Antibody Design Against a Hemerythrin-like Domain

The surface covered here is a stretch of helices on a hemerythrin-like domain-containing protein from Pseudomonadota, where charged and polar side chains mingle with hydrophobic ones. The binder is an antibody Fv. Every structure and every effect on binding described below comes from computation, with no experimental measurement.

Target: MLAACHERVERMLALQAKLQQYLLDKGCDEPARQAARDVMRYFDLAAPLHHQDEELHVFPPLLAGPDAALRELAGRLAQDHRQMEVAWIEARRTLQAIADSLDSGWTPLTPEQTAALDEFAALYRRHLDDENNSAYPAAQATLLPEAVQAMSEDMMQRRGVAPKTQEPQAGAVLKAKYAP

Starting antibody: VH: EVQLQESGPSLVKPSQTLSLTCSVTGDSISGGWWSWIRKFPGNKLEYMGYIMYGGVTLYHPSLKSRISITRDTSKNQHYLQLSSVTTEDTATYYCANLPLGYWGEGTLVTVSA VL: DIVLTQSPATLSVTPGDSVSLSCRASQSIYNMLHWYQQKSHESPRLLIKYANTLESGIPSRFSGSGSGTDFTLSINSVETEDFGMYFCQQSLLPFYTFGGGTKLEIK

Here is the predicted structure of the unmutated complex.
């Protein structure tokens, strides 16, 4: 579940980069405006929920653990979330300006607008690399099955998905719930 | 300049729901992080919860069964509901743009029979 | 939760004195510590962010120092307008928490 969120973040960052190139090649049209809205929707909704998952369930056991290197890593990753929130403010302003623009009179992004998008993407990519390569493997190695289950239930609850009760056929119920 | 103003009843009876409104001017609430904080008698501050971009919320665990933070971006307002109040919920309630921003003036809410 | 302990609870001084207020965290919060001032009948006001960065519009007599678990707010040459409550706040992990406050009062 957490790794799938990282793949989606990577896809959305790629969409942002593609939007920047598209604006240079073709200017701002409805496809560009829609891409900007899609990026904003993702980082406004799914990304904050993902950060909450990590701050509630991933970073605390590492910070409380015996390994000094992992404590230091988890502390830096928690600080990254605060920096990424600040970077998102400026990046979002740029994306909003794209989404609100009209076909006529388009002007290229300013150097400041381009830097806001690039800084946000760079912070996120470095952060994801550290999480995928170090923090997630370490957390997975330390979490007990009950803690993993409690994490899964909390993640679903915060997203508005009803947690399953005790079920003898979890696979069958889950397939019915999430199948088209 | 961003300004926040709390409004709502100053007196609530035990077991009722406390409902407060935060009106924001000078910035859009769809682009920020909007919080409720309360100060108890004796100056203890408690961060109750927040609503941010897209409507994502997080609530203090001690309040999670009783608290709801919502918003209406068309009115540039966000709201606090705290159900099943007791006299221990008597406090000055602030809305704020956190973690690093402006606070409202605060509104004293007394829970008394 | 990360507990923030402020000391002293009350500090009585004469205008012109220089003072230091302490905030200690129950675990390292790196530089994720902020200082607020609240005067009587006013809203809290952000003074210092990220341990040592002065907020725009705040007088330069205010400064912050520290990292990790031990933080200090310093006021060089207290003015009469500085009397009131001072709170520290951490923003590393939910739930964000406040210290119990230090009251700065006139001697």
């Amino acid at each position: 579940m957490l790794a799938a969120c990282h793949e989606r973040v990577e896809r959305m960052l790629a969409l942002q980069a593609k939007l920047q190139q598209y604006l240079l090649d073709k200017g701002c049209d409805e496809p560009a405006r829609q891409a900007a809205r899609d990026v904003m929707r993702y980082f406004d909704l799914a990304a904050p929920l993902h950060h909450q998952d990590e701050e509630l369930h991933v970073f605390p056991p590492l910070l409380a653990g015996p390994d000094a290197a992992l404590r230091e890593l988890a502390g830096r990753l928690a600080q990254d979330h605060r920096q990424m929130e600040v970077a998102w403010i400026e990046a979002r302003r740029t994306l909003q300006a794209i989404a609100d623009s009209l076909d006529s009179g388009w002007t290229p992004l300013t150097p400041e607008q381009t830097a806001a998008l690039d800084e946000f993407a760079a912070l996120y990519r470095r952060h994801l690399d550290d999480e995928n390569n170090s923090a997630y493997p370490a957390a997975q190695a330390t979490l007990l099955p009950e803690a993993v289950q409690a994490m899964s239930e909390d993640m679903m609850q915060r997203r508005g998905v009803a947690p399953k009760t005790q079920e003898p056929q979890a696979g069958a119920v889950l397939k019915a719930k999430y199948a088209p | 300049e961003v300004q926040l103003q709390e409004s709502g009843p100053s007196l609530v009876k035990p077991s009722q729901t406390l409902s407060l409104t935060c009106s924001v001017t000078g910035d859009s609430i769809s682009g920020g992080w909007w919080s409720w904080i309360r100060k108890f008698p004796g100056n203890k501050l408690e961060y109750m919860g927040y609503i941010m971009y897209g409507g994502v919320t997080l609530y203090h665990p001690s309040l999670k069964s009783r608290i709801s933070i919502t918003r209406d971006t068309s009115k540039n307002q966000h709201y606090l509901q705290l159900s099943s109040v007791t006299t221990e919920d008597t406090a000055t309630y602030y809305c704020a743009n956190l973690p690093l921003g402006y606070w409202g003036e605060g509104t004293l809410v007394t829970v008394s029979a | 939760d990360i507990v923030l302990t402020q000391s002293p609870a009350t500090l009585s001084v004469t205008p012109g004195d220089s003072v230091s207020l302490s905030c200690r965290a129950s675990q390292s919060i790196y530089n994720m510590l902020h200082w607020y001032q609240q005067k009587s009948h006013e809203s809290p006001r952000l003074l210092i962010k990220y341990a040592n960065t002065l907020e725009s519009g705040i007088p330069s007599r205010f400064s912050g120092s520290g990292s990790g678990t031990d933080f200090t707010l310093s006021i060089n040459s207290v003015e009469t307008e500085d009397f009131g409550m001072y709170f520290c706040q951490q923003s590393l992990l939910p739930f964000y928490t406040f210290g119990g406050g230090t009251k700065l009062e006139i001697k």

Numbering runs sequentially along each chain rather than by an antibody scheme. Antibody residues are marked heavy-chain or light-chain, and unmarked residues belong to the target. Each design is built from and compared with the parent, the best design so far.

1. The first design is heavy-chain Y50->L + light-chain Y30->R. The heavy-chain tyrosine hydrogen-bonds to Q52, while the light-chain one lies against G75 and Q79 and hydrogen-bonds to the R71 backbone. This is a far poorer predicted binder, and the starting antibody remains the parent. No reliable pose emerges, perhaps because aromatic contacts disappear from both chains at once.

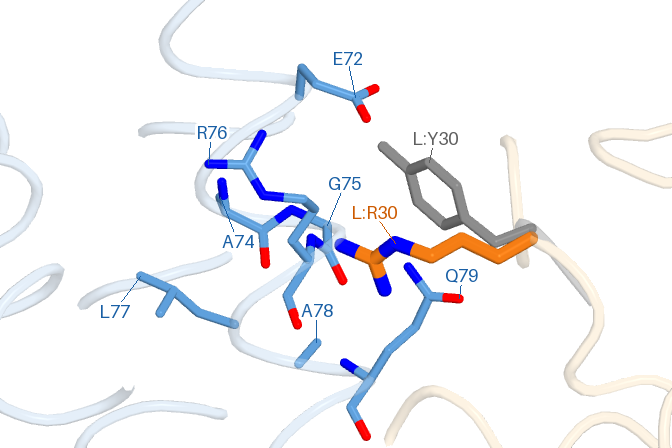
Light-chain Y30->R is overlaid on the parent's pose near E72, G75 and Q79, with the old side chain gray, the new one orange and target residues blue. Only one of the repeated predictions is pictured each time, with dashes for its possible hydrogen bonds; some don't hold up in repeat predictions, and the text doesn't count them.

2. Next comes heavy-chain W33->E + light-chain Y50->H + light-chain S91->D. The tryptophan rests on E85, and the other two graze V86 and R82, respectively. The result is a much poorer predicted binder and is dropped. Its placement is uncertain. A carboxylate beside E85 could be repelled, although the three changes cannot be separated.

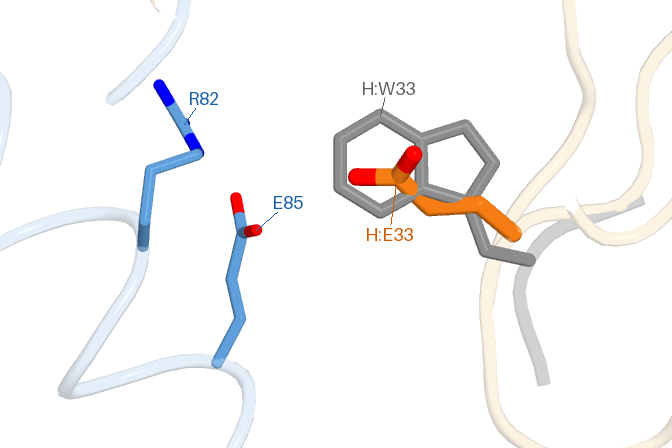
Heavy-chain W33->E is overlaid on the parent's pose beside R82 and E85.

3. Light-chain Y30->F removes only the hydroxyl from the ring that touches G75 and Q79 and hydrogen-bonds to the R71 backbone. This design is a better predicted binder and becomes the parent. The phenylalanine sits against L63, E72 and G75. The hydrogen bond seems dispensable, and a nonpolar ring may settle more easily over glycine, which leaves the helix surface open.

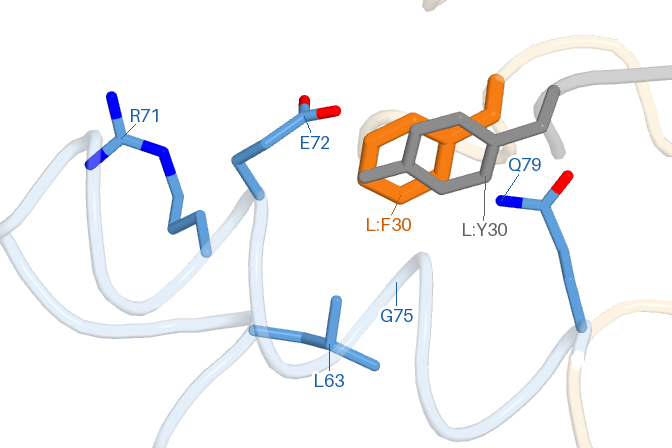
Light-chain Y30->F is shown with L63, R71, E72, G75 and Q79.

4. In heavy-chain Y53->S + light-chain L92->F, the outgoing tyrosine covers D44, E85 and W88 and hydrogen-bonds to the E85 backbone, while the leucine touches A78. The pair makes a far poorer predicted binder and is discarded. Serine hydrogen-bonds to D44, and phenylalanine reaches L63, G75 and A78, with a backbone hydrogen bond to R82. However, heavy-chain Y50 and T57 lose their hydrogen bonds to Q52, suggesting that the heavy chain is less well seated.

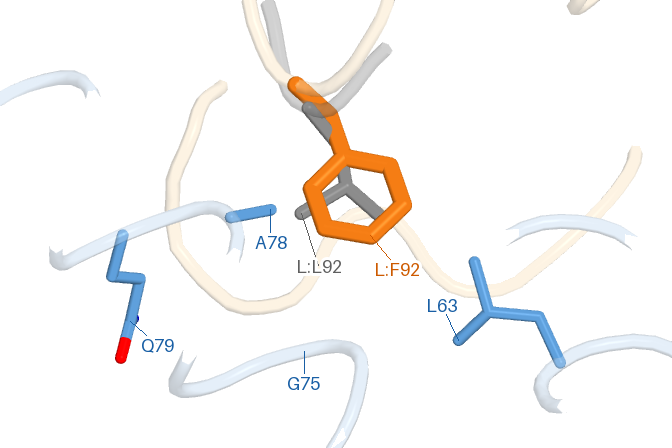
Light-chain L92->F is shown with L63, G75, A78 and Q79.

5. Heavy-chain Y53->K + light-chain F30->W + light-chain M32->Q replaces the same tyrosine, the ring on L63, E72 and G75, and a methionine on Q79. Here is a much poorer predicted binder, so the parent stays. Lysine forms a salt bridge with E90, tryptophan meets G27, W106 and P108, and glutamine meets P108. These residues lie outside the original site, which the antibody apparently no longer fits well.

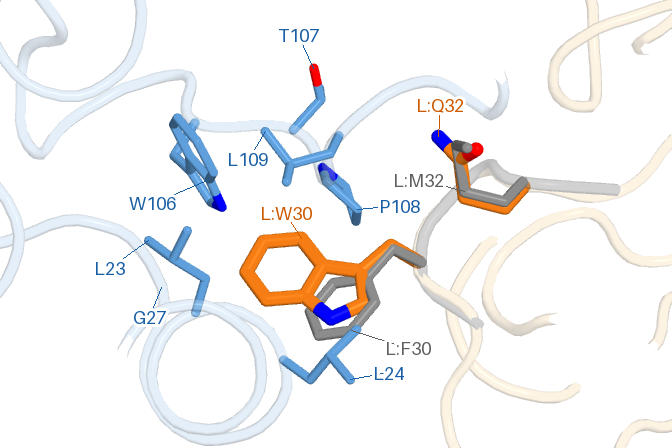
Light-chain F30->W + M32->Q is shown near G27, W106 and P108, with the parent overlaid on the new pose.

6. Heavy-chain G32->A + light-chain L92->I alters a glycine with no lasting target contact and the leucine on A78. The design is a better predicted binder, and both changes carry forward. Alanine touches I89 and isoleucine touches L63. Heavy-chain Y53 shifts from D44 and W88 to R92, the heavy-chain S28 backbone hydrogen-bonds to R93, and light-chain Y50 meets Q79. Added hydrophobic contact on both sides of the site may explain the gain, though neither change is tested alone.

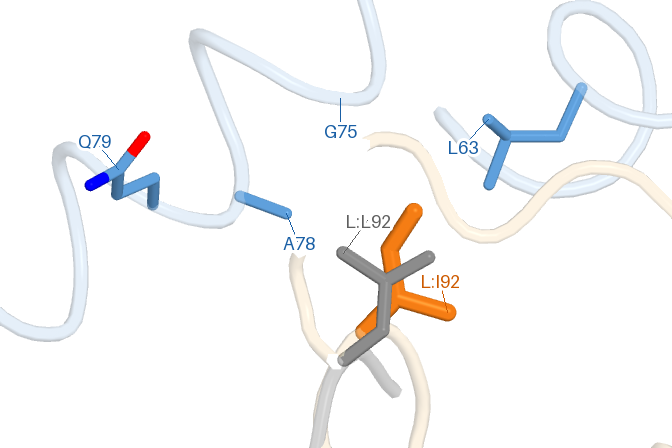
Light-chain L92->I is shown with L63, G75, A78 and Q79.

7. Light-chain L93->M exchanges a leucine lying against E55, P60 and L63. It is a poorer predicted binder and is not kept. Methionine retains P60 and L63 but loses E55, while light-chain M32 gains R82. Branched leucine probably fills this spot better than a slimmer, more flexible side chain.

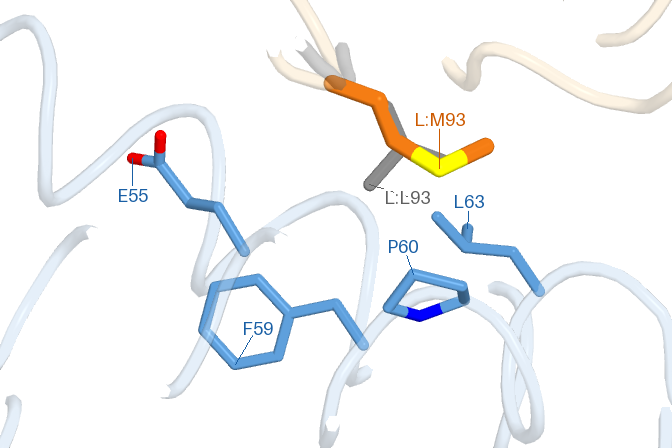
Light-chain L93->M is shown with E55, F59, P60 and L63.

8. Heavy-chain G54->M + light-chain I92->L changes a glycine that skims D44 and L45 and the isoleucine on L63. A far poorer predicted binder results, leaving the parent in place. There is no dependable pose. Since earlier parents accommodate the leucine, suspicion falls on methionine, which may crowd the helix or strain a turn that needs glycine.

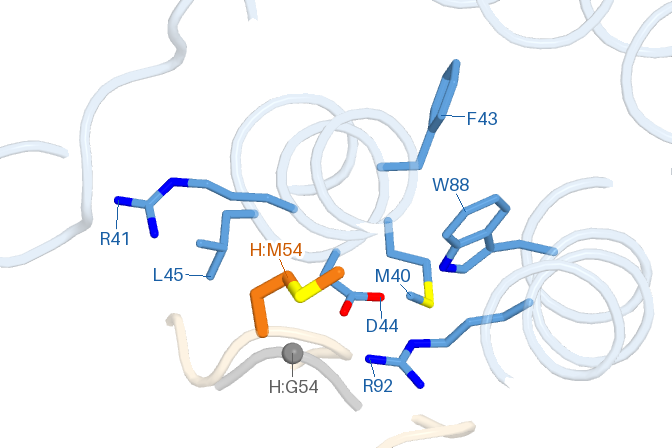
Heavy-chain G54->M is overlaid on the parent's pose near D44, L45, W88 and R92.

9. Heavy-chain Y53->N + light-chain F30->L + light-chain Y96->F acts on three rings: the first touches R92, the second E72, G75 and R76, and the third just reaches R82. This is a much poorer predicted binder and is set aside. The model cannot place it with confidence. Losing two broad aromatic surfaces is a plausible cause.

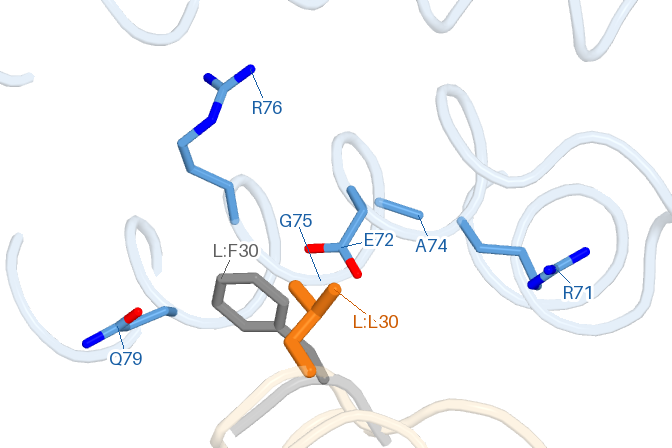
Light-chain F30->L is overlaid on the parent's pose near E72, G75 and R76.

10. Heavy-chain G31->L adds a side chain where glycine only brushes I89. The design is about as good a predicted binder as the parent, which stays. Leucine packs against I89, but the heavy-chain S28 backbone loses its hydrogen bond to R93, and the two effects may cancel.

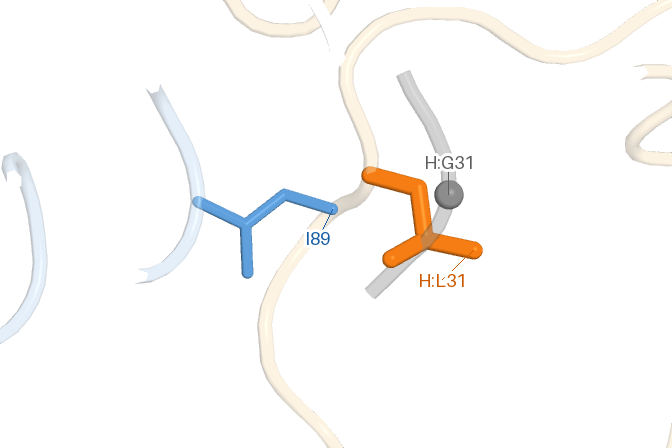
Heavy-chain G31->L is shown beside I89.

11. In heavy-chain P99->T + light-chain N31->I, the proline has no steady target partner and the asparagine grazes Q79. The design is a far poorer predicted binder and is dropped. Neither new residue makes a lasting contact, and heavy-chain T57 and L58 release Q52. Local contacts do not explain this, though altered loop shape might.

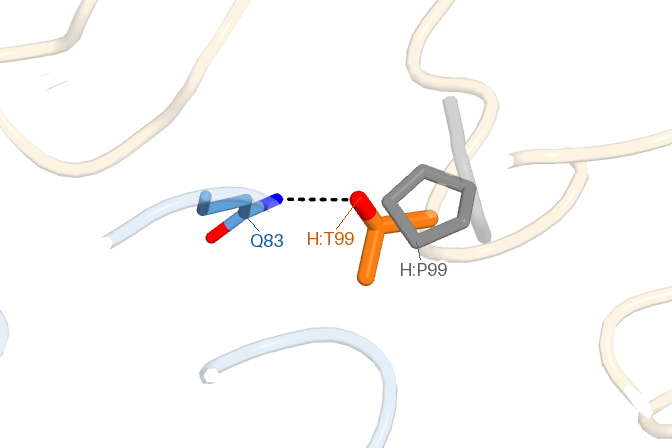
Heavy-chain P99->T is shown near Q83, with the parent overlaid on the new pose.

12. Heavy-chain L58->I + light-chain F30->Y reshapes the leucine on Q52 and restores the hydroxyl to the ring on E72, G75 and R76. It too is a much poorer predicted binder and is not kept. No trustworthy pose is found. Design 3 suggests a cost for tyrosine, and isoleucine, branching nearer the backbone, may fit poorly against Q52.

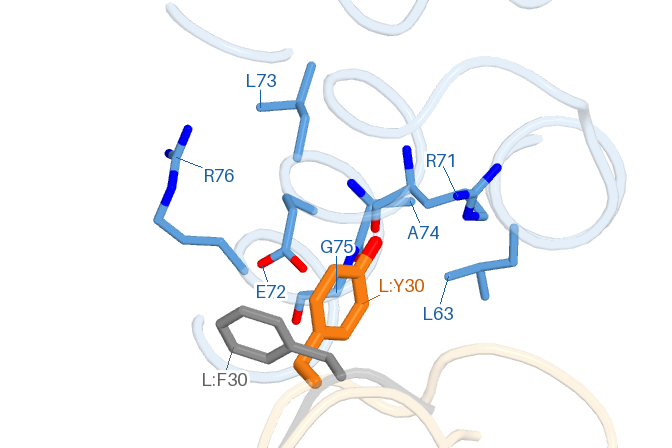
Light-chain F30->Y is overlaid on the parent's pose near R71, E72, G75 and R76.

13. Heavy-chain T57->A + light-chain I92->V trims the threonine whose backbone hydrogen-bonds to Q52 and the isoleucine on L63. The outcome is a poorer predicted binder, so the parent is retained. The pose changes, with alanine making no steady contact and valine only brushing R82. Valine may be too short to hold L63. Alanine keeps its backbone groups, so the lost hydrogen bond probably reflects repositioning.

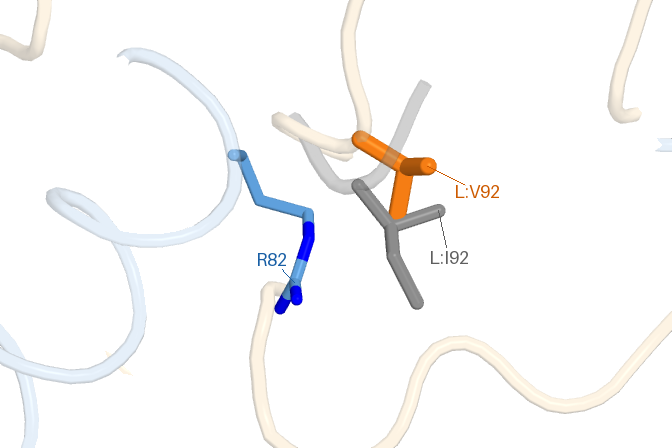
Light-chain I92->V is shown near R82, with the parent overlaid on the new pose.

14. Heavy-chain G31->L + W33->Y + M52->T changes the glycine brushing I89, the tryptophan that packs against and hydrogen-bonds to E85, and the methionine on P48. This is a better predicted binder and becomes the parent. Leucine grazes I89, tyrosine rests on E85 without that hydrogen bond, threonine keeps P48, and light-chain M32 gains R82. The leucine alone made little difference in design 10, so the smaller side chains may allow closer seating, although the contacts reveal little.

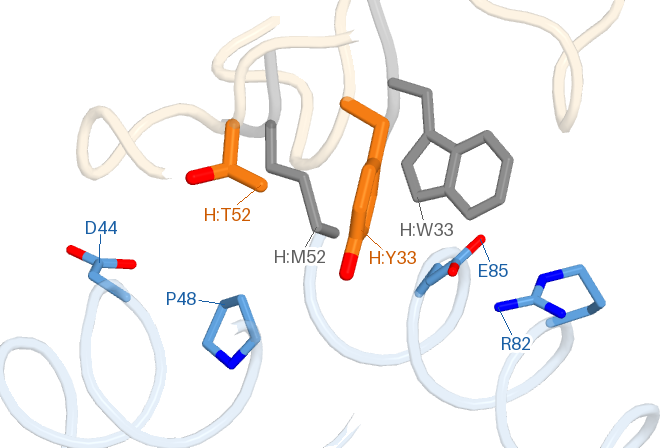
Heavy-chain W33->Y + M52->T is shown with D44, P48, R82 and E85.

15. Light-chain S91->Y enlarges a serine whose backbone hydrogen-bonds to R82. The design is a comparable predicted binder and does not replace the parent. Tyrosine packs against R82, and the light-chain I92 backbone takes over the hydrogen bond. Heavy-chain P99 gains E85 and light-chain F30 gains L63, while light-chain M32 loses A78. The ring seems to rearrange contacts without net benefit.

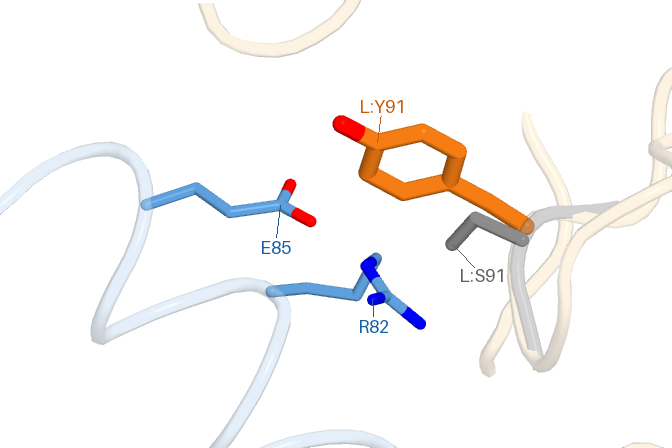
Light-chain S91->Y is shown with R82 and E85.

16. Heavy-chain S28->L + light-chain F30->R + light-chain I92->F replaces a serine now without steady contact, the ring on R71, E72 and G75, and the isoleucine on L63. It is a poorer predicted binder and is discarded. Leucine finds no partner. Arginine forms a salt bridge with E72 and a hydrogen bond to Q79, and phenylalanine covers L63, G75 and A78. Yet light-chain L93 leaves P60 and L63, and light-chain M32 leaves A78. Exposed polar contacts may not repay that lost packing.

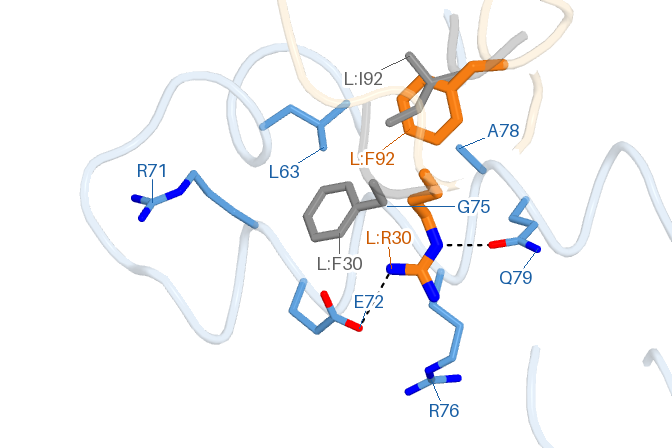
Light-chain F30->R + I92->F is shown with L63, E72, G75, A78 and Q79.

17. Heavy-chain Y33->N + light-chain P94->T exchanges the ring on E85 and the proline on E55. This is a similar predicted binder, and the parent stands. Asparagine scarcely reaches E85, while threonine hydrogen-bonds to E55 through both backbone and side chain. Those bonds may offset the loss of heavy-chain L100 from I89 and of light-chain M32 and Y96 from A78 and R82.

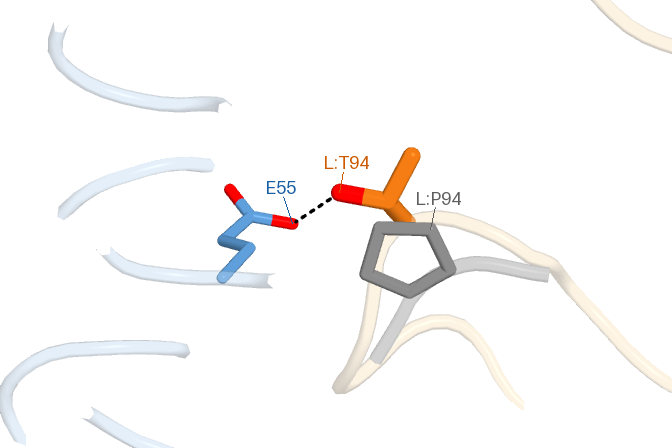
Light-chain P94->T is shown beside E55.

Design 14 is the best overall and a far better predicted binder than the start, with a confidently modelled interface. It carries heavy-chain G31->L + G32->A + W33->Y + M52->T and light-chain Y30->F + L92->I.

Final antibody: VH: EVQLQESGPSLVKPSQTLSLTCSVTGDSISLAYWSWIRKFPGNKLEYMGYITYGGVTLYHPSLKSRISITRDTSKNQHYLQLSSVTTEDTATYYCANLPLGYWGEGTLVTVSA VL: DIVLTQSPATLSVTPGDSVSLSCRASQSIFNMLHWYQQKSHESPRLLIKYANTLESGIPSRFSGSGSGTDFTLSINSVETEDFGMYFCQQSILPFYTFGGGTKLEIK

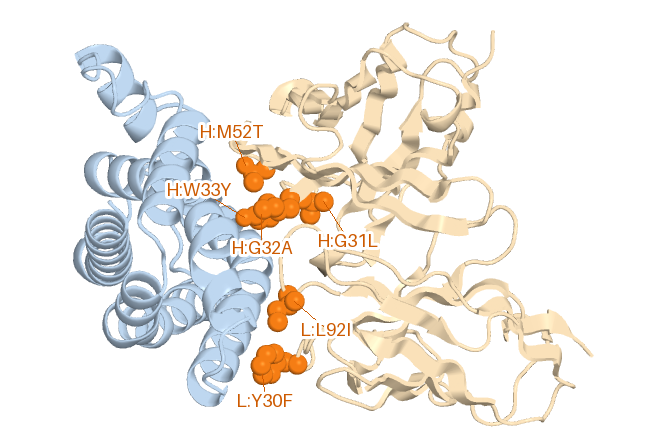
The whole final complex is shown with the target pale blue, the antibody pale orange and side chains that differ from the start as orange spheres.

On the light-chain side, the predictions favor nonpolar side chains of the right shape: phenylalanine at 30 over G75, isoleucine at 92 on L63, and leucine at 93 on P60 and L63. Light-chain M32 spans A78, Q79 and R82, while light-chain S91 and Y96 hydrogen-bond to R82. Light-chain positions 91 and 94 appear more tolerant.

On the heavy-chain side, they favor holding Q52 with Y50, L58 and the T57 backbone. Heavy-chain T52 and V56 cover the hydrophobic patch around P48, heavy-chain Y33 and Y53 lie against E85 and R92, and heavy-chain L100 meets I89.

With the caution that most changes are tested in combination, the predictions argue against bulk at heavy-chain G54, replacing heavy-chain Y53 or P99, placing an acid beside E85, and trading snug hydrophobic packing for surface salt bridges.